# Fitting a minibinder to a Xenorhabdus RHS protein

Exposed aromatic rings and charged side chains ask different things of a binder. The rings offer greasy surface to cover, while the charges need either a partner or continued access to water. This site on an RHS family protein from Xenorhabdus presented both to a helical minibinder of 70 residues.

Target sequence: MGQYADEETGLYYNRFRYYDHETGQYLTPDPLNLSGGFNPYGYVHNPVRFVDPLGLSSDKTTFYHAGGFDEDTKIDLSRGKGRKDFDPRGKKGFYVTASKEQALKWSKKRDLPTLATFEMPNSELAKLNIKVFDMNSPTDRKEWERYVTEGRKGKLVHNYDGVSGPMLMNPFEFKHGSPPDIQGHQLALYTQKAANLFDQHKISVQRVANGKIVDDCP

Starting binder sequence: QSIREMIKKLFRAFMNFVLLNEDIYEDALKDKEILRDLFIEFADLVTKEFSEDELIKYFDEFYEKYYLND

Co-folded model of the target and the binder:
Amino acid sequence: MGQYADEETGLYYNRFRYYDHETGQYLTPDPLNLSGGFNPYGYVHNPVRFVDPLGLSSDKTTFYHAGGFDEDTKIDLSRGKGRKDFDPRGKKGFYVTASKEQALKWSKKRDLPTLATFEMPNSELAKLNIKVFDMNSPTDRKEWERYVTEGRKGKLVHNYDGVSGPMLMNPFEFKHGSPPDIQGHQLALYTQKAANLFDQHKISVQRVANGKIVDDCP
Amino acid sequence: QSIREMIKKLFRAFMNFVLLNEDIYEDALKDKEILRDLFIEFADLVTKEFSEDELIKYFDEFYEKYYLND
Repeated sequence: MGQYADEETGLYYNRFRYYDHETGQYLTPDPLNLSGGFNPYGYVHNPVRFVDPLGLSSDKTTFYHAGGFDEDTKIDLSRGKGRKDFDPRGKKGFYVTASKEQALKWSKKRDLPTLATFEMPNSELAKLNIKVFDMNSPTDRKEWERYVTEGRKGKLVHNYDGVSGPMLMNPFEFKHGSPPDIQGHQLALYTQKAANLFDQHKISVQRVANGKIVDDCP
Repeated sequence: QSIREMIKKLFRAFMNFVLLNEDIYEDALKDKEILRDLFIEFADLVTKEFSEDELIKYFDEFYEKYYLND
């Protein structure tokens, strides 16, 4: 998120409003529905298919990042702020999602002007040591709960190039004993190796206004 | 529902919102006075049913009970 993300963080310090792009007016927030309810997948079992032993695979996985990128902007891991779900102690991740709709919703909520698209060959992703949570596995679900708990406390320890799994949508309620509200998909990148690999496969940067792409590439 | 329980719902929604956006609200989460001012602003955007004195009273209670002490 680089310097643009830091400026956006400062500009959003006191913001709680939702902007209705169809009427041009701010909406009154609904406090009982602040989670957004966005879940484009239902599941994200494995957003990365590292190995297809039966295929001559040109299989690719597409990831999206809403931000302030232009076509020349590179991923800058030094610019992260806050404690996020998978962040290990002392590091901040660069977060992408396999859901275009999720990224555009985030763009709308944060008024982020661009959508970067990364088209990652699965053979390239296989070069990275990525932890992937399978939420159908009770073991993985329990480990995911530990990750989001310790990550948000600044206590998590791991050395992965990236971590992939769903988002925790009710961090306050979960901290106080409620079941986790688990939605969507995120992949966090933590190493320069991962960042460089994603930068090599950035295929487009599109302008976004009001959560909608305004410059389509044919 | 009582005023207290309505404000408790607002507090819980507010805390989920700021924790989901901790990159924006990191400094506020470290300073009770800043967080309280943000909560009052949040509550006024959602509804204008509560006085500032009521919002302060219940924010101070819920902050102590649920944020500082787990």

All structures and outcomes here were computed rather than measured, so each change in binding reflects how a predicted interface was rated.

In the starting model, the binder's first helix lay against the target's Pro171 and Phe172, its second faced a basic patch including Lys81, Arg83 and Arg110, and its third covered Phe16. Each candidate was made from the best design so far, called the working design, and compared with it. All replacements were in the binder.

## The second and third helices and the tail

The candidate with aspartate in place of Glu41 moved predicted binding downward. Glu41, on the third helix, had rested against the target's Phe16, and the variant could not be placed with confidence. A shorter side chain may have weakened that contact, though no reliable structure showed it. The starting design stayed.

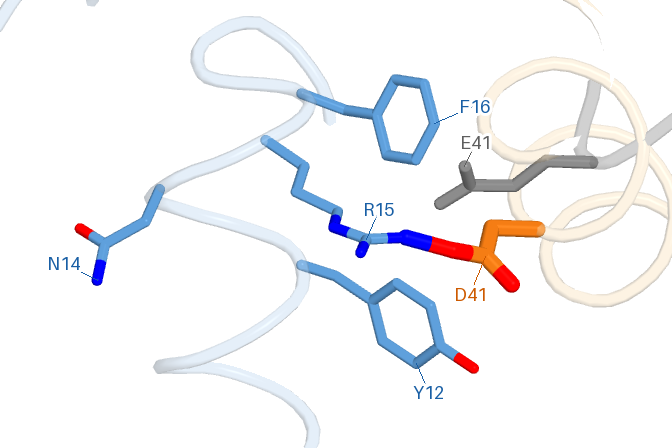
Aspartate in place of Glu41 near target residues Tyr12, Arg15 and Phe16, with the old side chain gray, the new one orange and the target's residues blue. The close-ups each come from a single predicted structure, whose polar contacts are dashed; the text counts only contacts that most of the models share.

What valine in place of Ile24 and methionine in place of Asp70 did together was reduce predicted binding sharply. Ile24, on the second helix, had leaned on the target's Arg110, while Asp70, at the tail, only grazed the target's His176. No dependable arrangement emerged, and the pair was dropped without either being singled out.

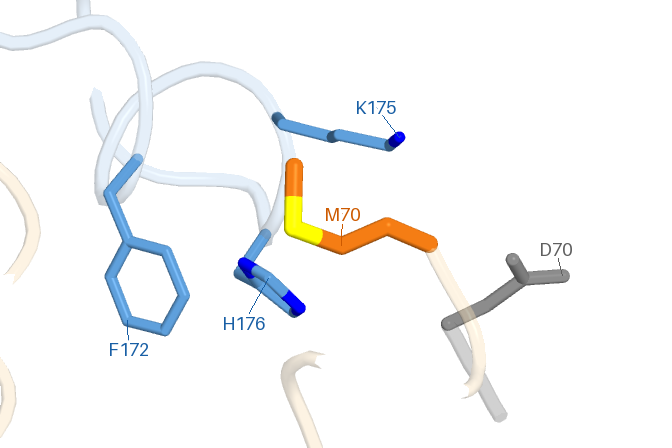
Methionine in place of Asp70, near target residues Phe172, Lys175 and His176.

## The first helix and its neighbors

With lysine in place of Ala13 and aspartate in place of Asn16, the binder's predicted hold tightened. Ala13 had made no steady contact, and Lys13 merely brushed the target's Tyr19 and Gly24. Asp16 kept asparagine's packing against the target's Asn170 and Phe172, along with its hydrogen bonds to the backbone of Phe172 and Glu173. It also packed against the target's Glu173, despite their like charges.

Those backbone groups sit at the start of a target helix, where a negative side chain is often welcome. That may have outweighed the repulsion, but neither replacement was tested alone. Both entered the working design.

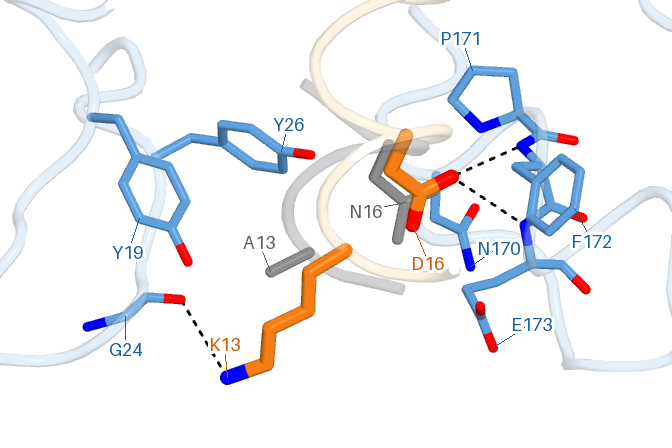
Aspartate in place of Asn16 and lysine in place of Ala13, with target residues Tyr19, Gly24, Asn170, Phe172 and Glu173.

The candidate with glutamine in place of Glu26 and serine in place of Glu41 showed about the same predicted binding. Position 26 skimmed the target's Lys81 and Gly82 either way. Ser41 gave up a salt bridge to the target's Arg15 and packing on Phe16 for a faint touch on Tyr12, and the binder shifted. That salt bridge seemed dispensable here, but neither replacement was kept.

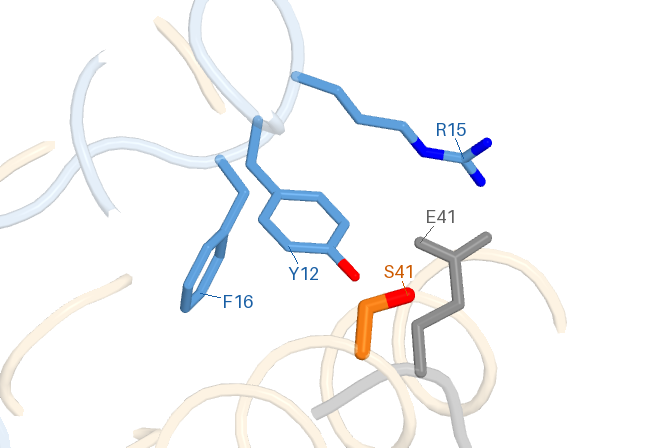
Serine in place of Glu41, beside target residues Tyr12, Arg15 and Phe16.

Once glutamine stood in place of Leu20, the modelled interaction weakened. Like leucine, it lay against the target's Met169 and Pro171, and it added a hydrogen bond to the Met169 backbone. Elsewhere, the binder's Glu22 left the target's Gly82 and Arg83 for a salt bridge with Arg152. A polar amide probably suited this greasy patch less well, and leucine stayed.

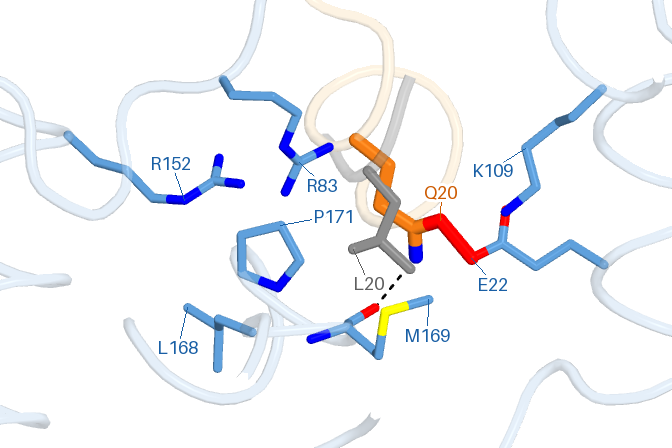
Glutamine in place of Leu20, among target residues Arg152, Leu168, Met169 and Pro171.

Leucine in place of both Asp16 and Asp23 sent predicted binding steeply downward. Leucine could supply neither Asp16's hydrogen bonds to the target backbone nor Asp23's salt bridge to the target's Arg110. Either loss could have mattered, and the candidate, which had no trustworthy bound structure, was set aside.

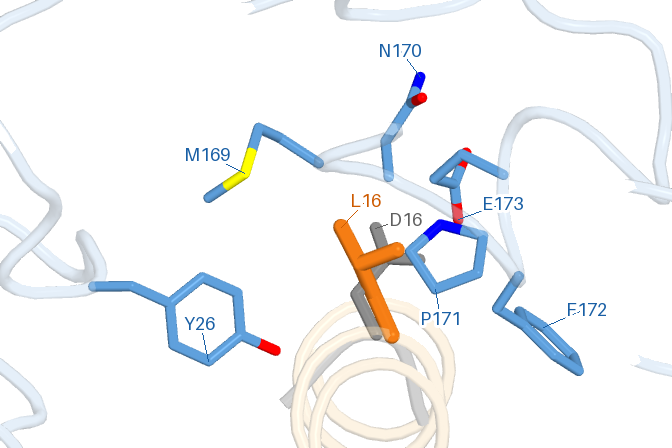
Leucine in place of Asp16, laid onto the earlier design's pose near target residues Asn170, Phe172 and Glu173.

## The binder's aromatic side chains

The effect of leucine in place of Phe14 was a large reduction in predicted binding. Neither residue made steady contact with the target, so direct contacts did not explain it. The binder shifted, and its Glu22 lost the target's Gly82 and Arg83. The ring, which was retained, may have supported the first helix from within the binder.

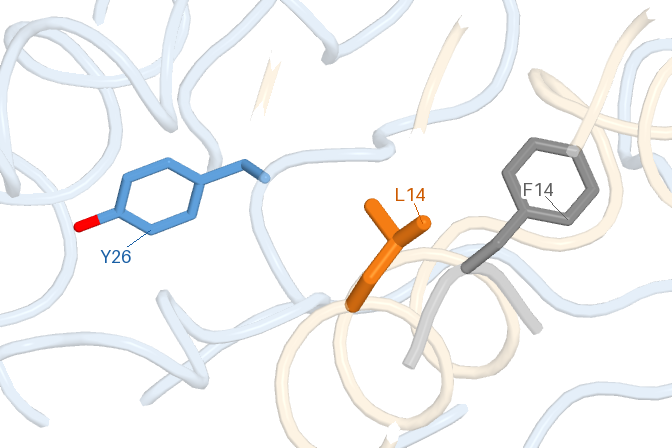
Leucine in place of Phe14, with the target's Tyr26.

With methionine in place of Phe42, the expected hold loosened greatly. This third-helix ring had pressed against the target's Phe16 and Tyr19, whereas methionine found no lasting contact and the binder moved. A flexible chain was apparently a poor substitute for a flat ring among aromatic neighbors, and Phe42 remained.

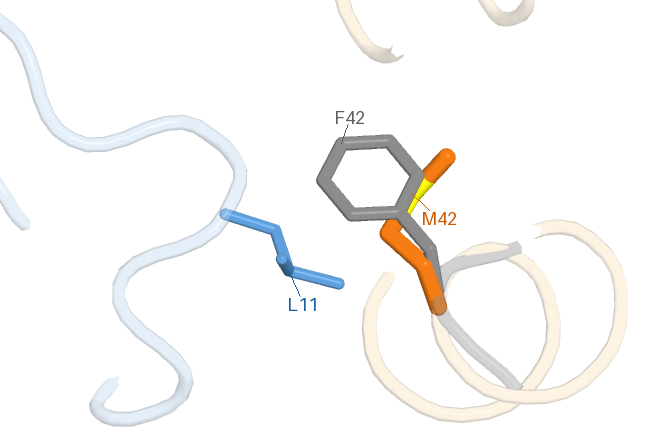
Methionine in place of Phe42 near the target's Leu11, with the old binder laid onto the new pose.

The candidate carrying valine in place of Asp16 and tryptophan in place of Tyr66 showed much weaker predicted binding. Tyr66, on the fourth helix, had packed against the target's His176 and hydrogen-bonded to it through the binder's backbone. The variant's placement was uncertain. Valine's inability to make Asp16's hydrogen bonds offered one explanation and tryptophan's bulk another, and both were discarded.

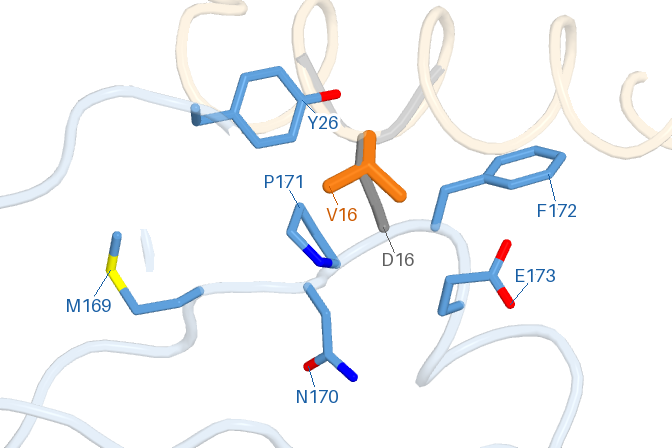
Valine in place of Asp16, laid onto the earlier design's pose beside target residues Asn170, Pro171 and Phe172.

## The tail and the basic patch

Once glutamine was put in place of Asp70, the predicted interaction weakened. Aspartate had rested on the target's Lys175, which glutamine hardly reached, and the binder's Glu22 came away from the target's Gly82 and Arg83. A negative charge near that lysine plausibly helped, and Asp70 was kept.

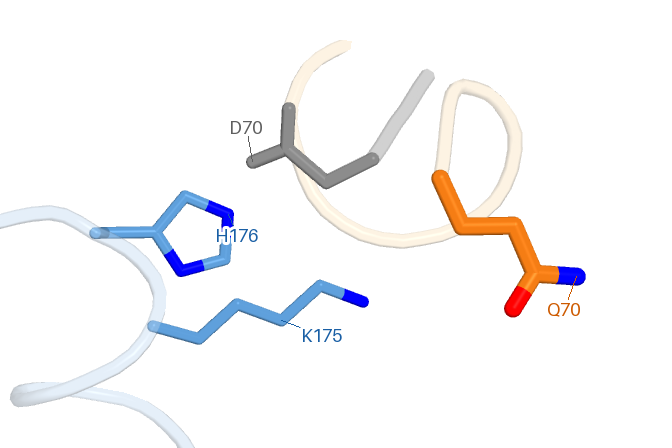
Glutamine in place of Asp70, next to target residues Lys175 and His176.

For aspartate in place of Lys13 together with leucine in place of Asp23, the predicted direction was sharply downward. Lys13 had touched the target only lightly, while Asp23 had met the target's Lys81 and paired with Arg110. Removing an acid from that basic patch was a plausible cause, but the complex was too uncertain to read and the replacements were not separated. Neither went forward.

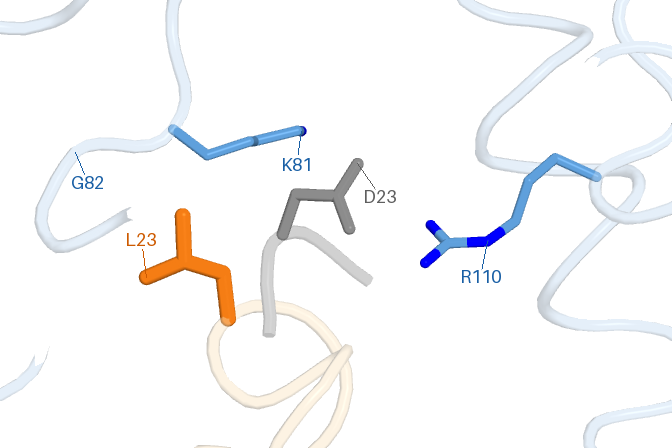
Leucine in place of Asp23, with target residues Lys81, Gly82 and Arg110.

## Around the target's Pro171 and Phe172

What valine in place of Leu20 did was cut predicted binding severely. Valine still touched the target's Met169 and Pro171, but the binder's Glu22 lost the target's Gly82 and Arg83, and new contacts elsewhere did not compensate. Taken with the glutamine result, this suggested that position 20 needed leucine's reach as well as its nonpolar character. Leucine stayed.

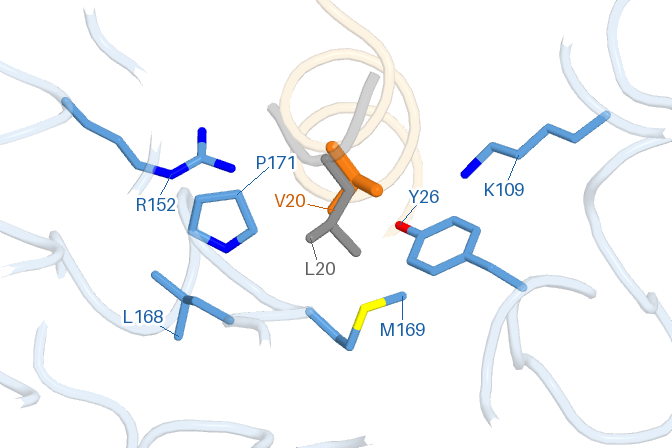
Valine in place of Leu20, near target residues Leu168, Met169 and Pro171.

With glutamate in place of Asp16, the modelled hold loosened greatly. The charge was unchanged, yet no convincing complex formed. The extra methylene probably carried the carboxylate out of position for hydrogen bonding to the target backbone, and the working design kept aspartate.

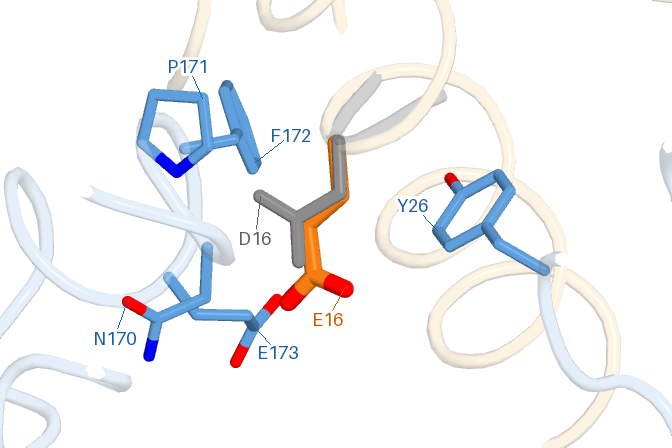
Glutamate in place of Asp16, laid onto the earlier design's pose by target residues Asn170, Phe172 and Glu173.

The candidate with aspartate in place of Lys13 and alanine in place of Asp16 showed far poorer predicted binding. It reversed a charge near the target's Tyr19 and removed the group that bonded to the backbone of the target's Phe172 and Glu173. The latter loss fitted the other results at position 16, although it was not isolated here. No reliable placement resulted, and the pair was dropped.

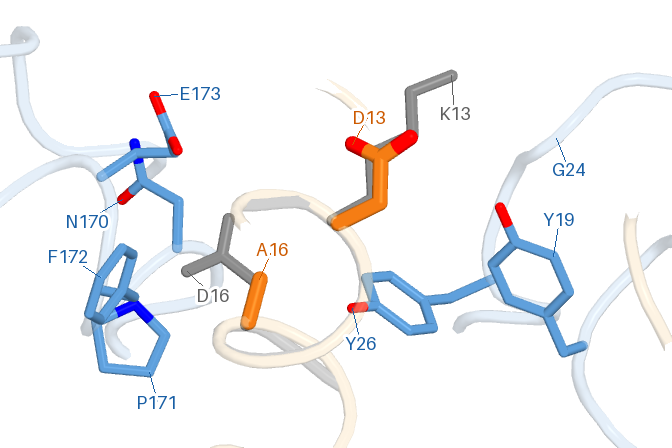
Alanine in place of Asp16 and aspartate in place of Lys13, laid onto the earlier design's pose with target residues Tyr19, Gly24, Phe172 and Glu173.

Once phenylalanine was introduced in place of Arg12, the predicted interaction strengthened greatly. Arginine had lain against the target's Phe172 and Glu173, forming a salt bridge with the latter. Phenylalanine gave up the bridge, kept the packing and also reached the target's His176, while the binder's Asp16 gained contact with the target's Pro171. A ring among rings was probably worth more than an ion pair competing with water. Phe12 joined the working design.

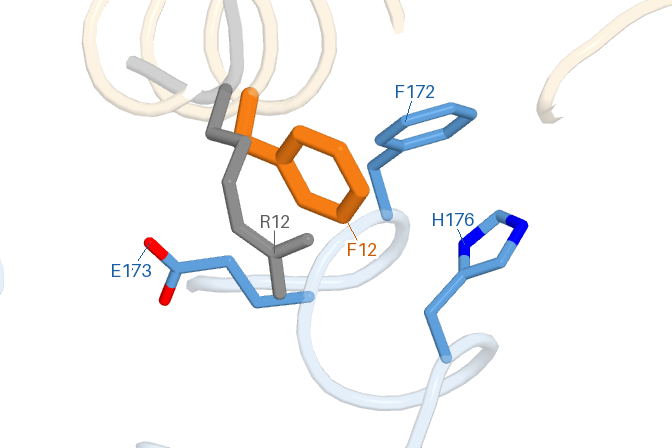
Phenylalanine in place of Arg12, with target residues Phe172, Glu173 and His176.

## Acidic side chains across the interface

Aspartate in place of Glu41, now in the design carrying Phe12, Lys13 and Asp16, left predicted binding about level. It kept the salt bridge to the target's Arg15 and the contact with Phe16, though it no longer packed on Arg15. The same replacement had hurt the starting design, so firmer contacts elsewhere may have made length less important here. Glu41 stayed.

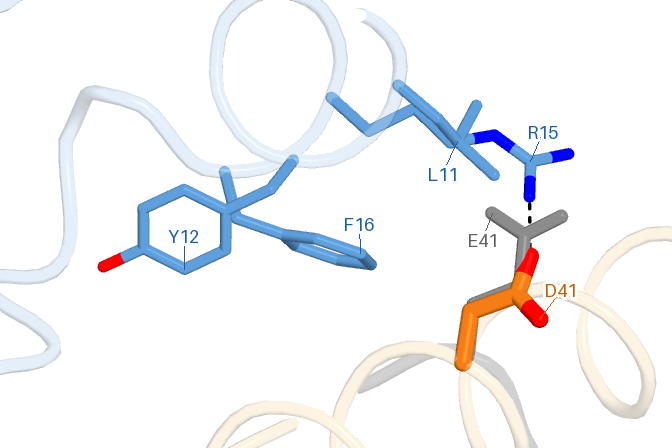
Aspartate in place of Glu41, near target residues Leu11, Tyr12, Arg15 and Phe16.

The joint effect of glutamate in place of Asp23 and lysine in place of Ile24 was to reduce predicted binding. Both original residues had engaged the target's Arg110. As the binder shifted, Glu23 paired instead with the target's Lys84, and Lys24 with the target's Asp111. The new salt bridges apparently did not repay what was lost, including contact between the binder's Phe17 and the target's Tyr26. Neither replacement was kept.

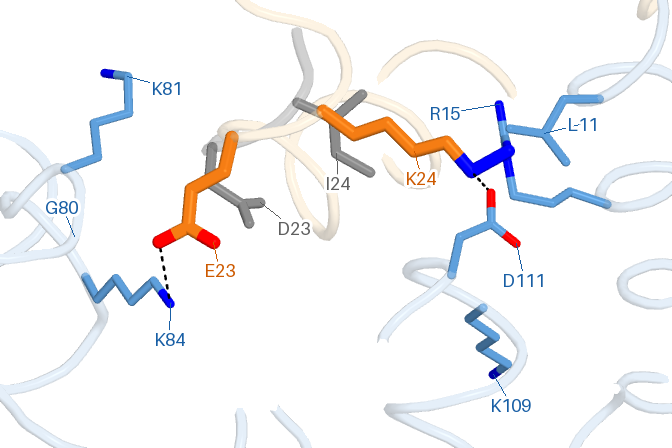
Glutamate in place of Asp23 and lysine in place of Ile24, with target residues Lys81, Lys84 and Asp111.

With leucine in place of Asp16 on its own, the predicted hold loosened drastically. The binder had no well-defined position on the target, so this replacement was damaging even with Asp23 intact. Leucine probably left the target's backbone amides without a partner, and it was rejected.

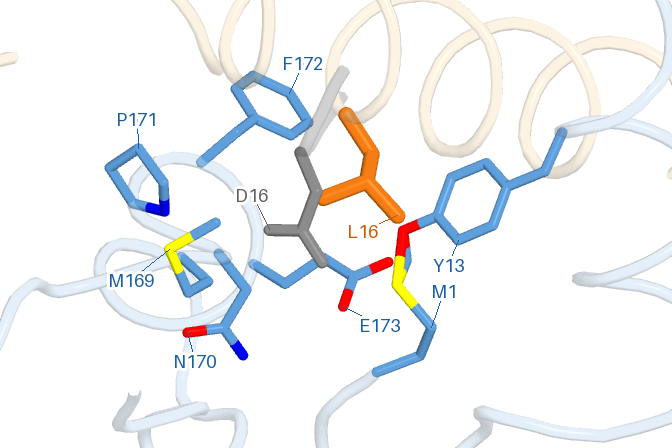
Leucine in place of Asp16, with target residues Asn170, Pro171, Phe172 and Glu173.

## The whole interface

The best design overall carried phenylalanine in place of Arg12, lysine in place of Ala13 and aspartate in place of Asn16. Its interface was modelled with confidence, and its predicted binding ranked far above that of the start.

Final binder sequence: QSIREMIKKLFFKFMDFVLLNEDIYEDALKDKEILRDLFIEFADLVTKEFSEDELIKYFDEFYEKYYLND

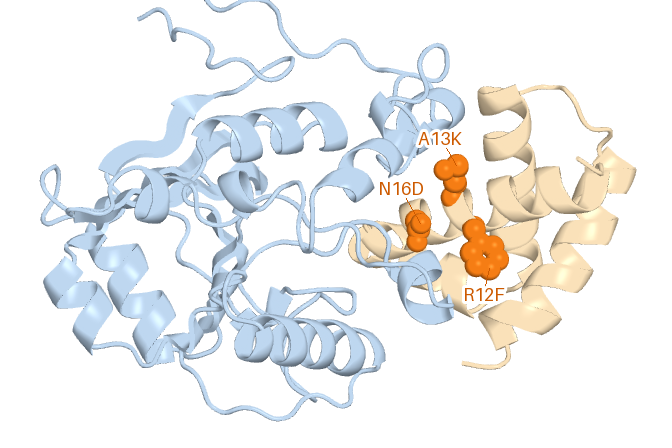
The whole final complex, with the target pale blue, the binder pale orange and the side chains that differ from the start as orange spheres.

The predictions favored a first helix that covered the target's Pro171 and Phe172 with nonpolar side chains: Phe11, Met15, Leu19, an aromatic ring at position 12 and a full-length leucine at 20. Among them, position 16 needed a short hydrogen-bond acceptor. Aspartate and asparagine both reached the target backbone, while glutamate and leucine each fared very badly.

Elsewhere on the binder, they favored phenylalanine at 42 against the target's Phe16, phenylalanine at 14 perhaps for internal support, and an acid at 70. Glu22, Asp23 and Ile24 served the basic patch, and position 41 tolerated smaller polar residues in the later designs. The changes to avoid were lengthening Asp16 or making it nonpolar, shortening Leu20 or making it polar, removing the rings at 14 and 42, and giving up contact with the target's Arg110 for salt bridges elsewhere.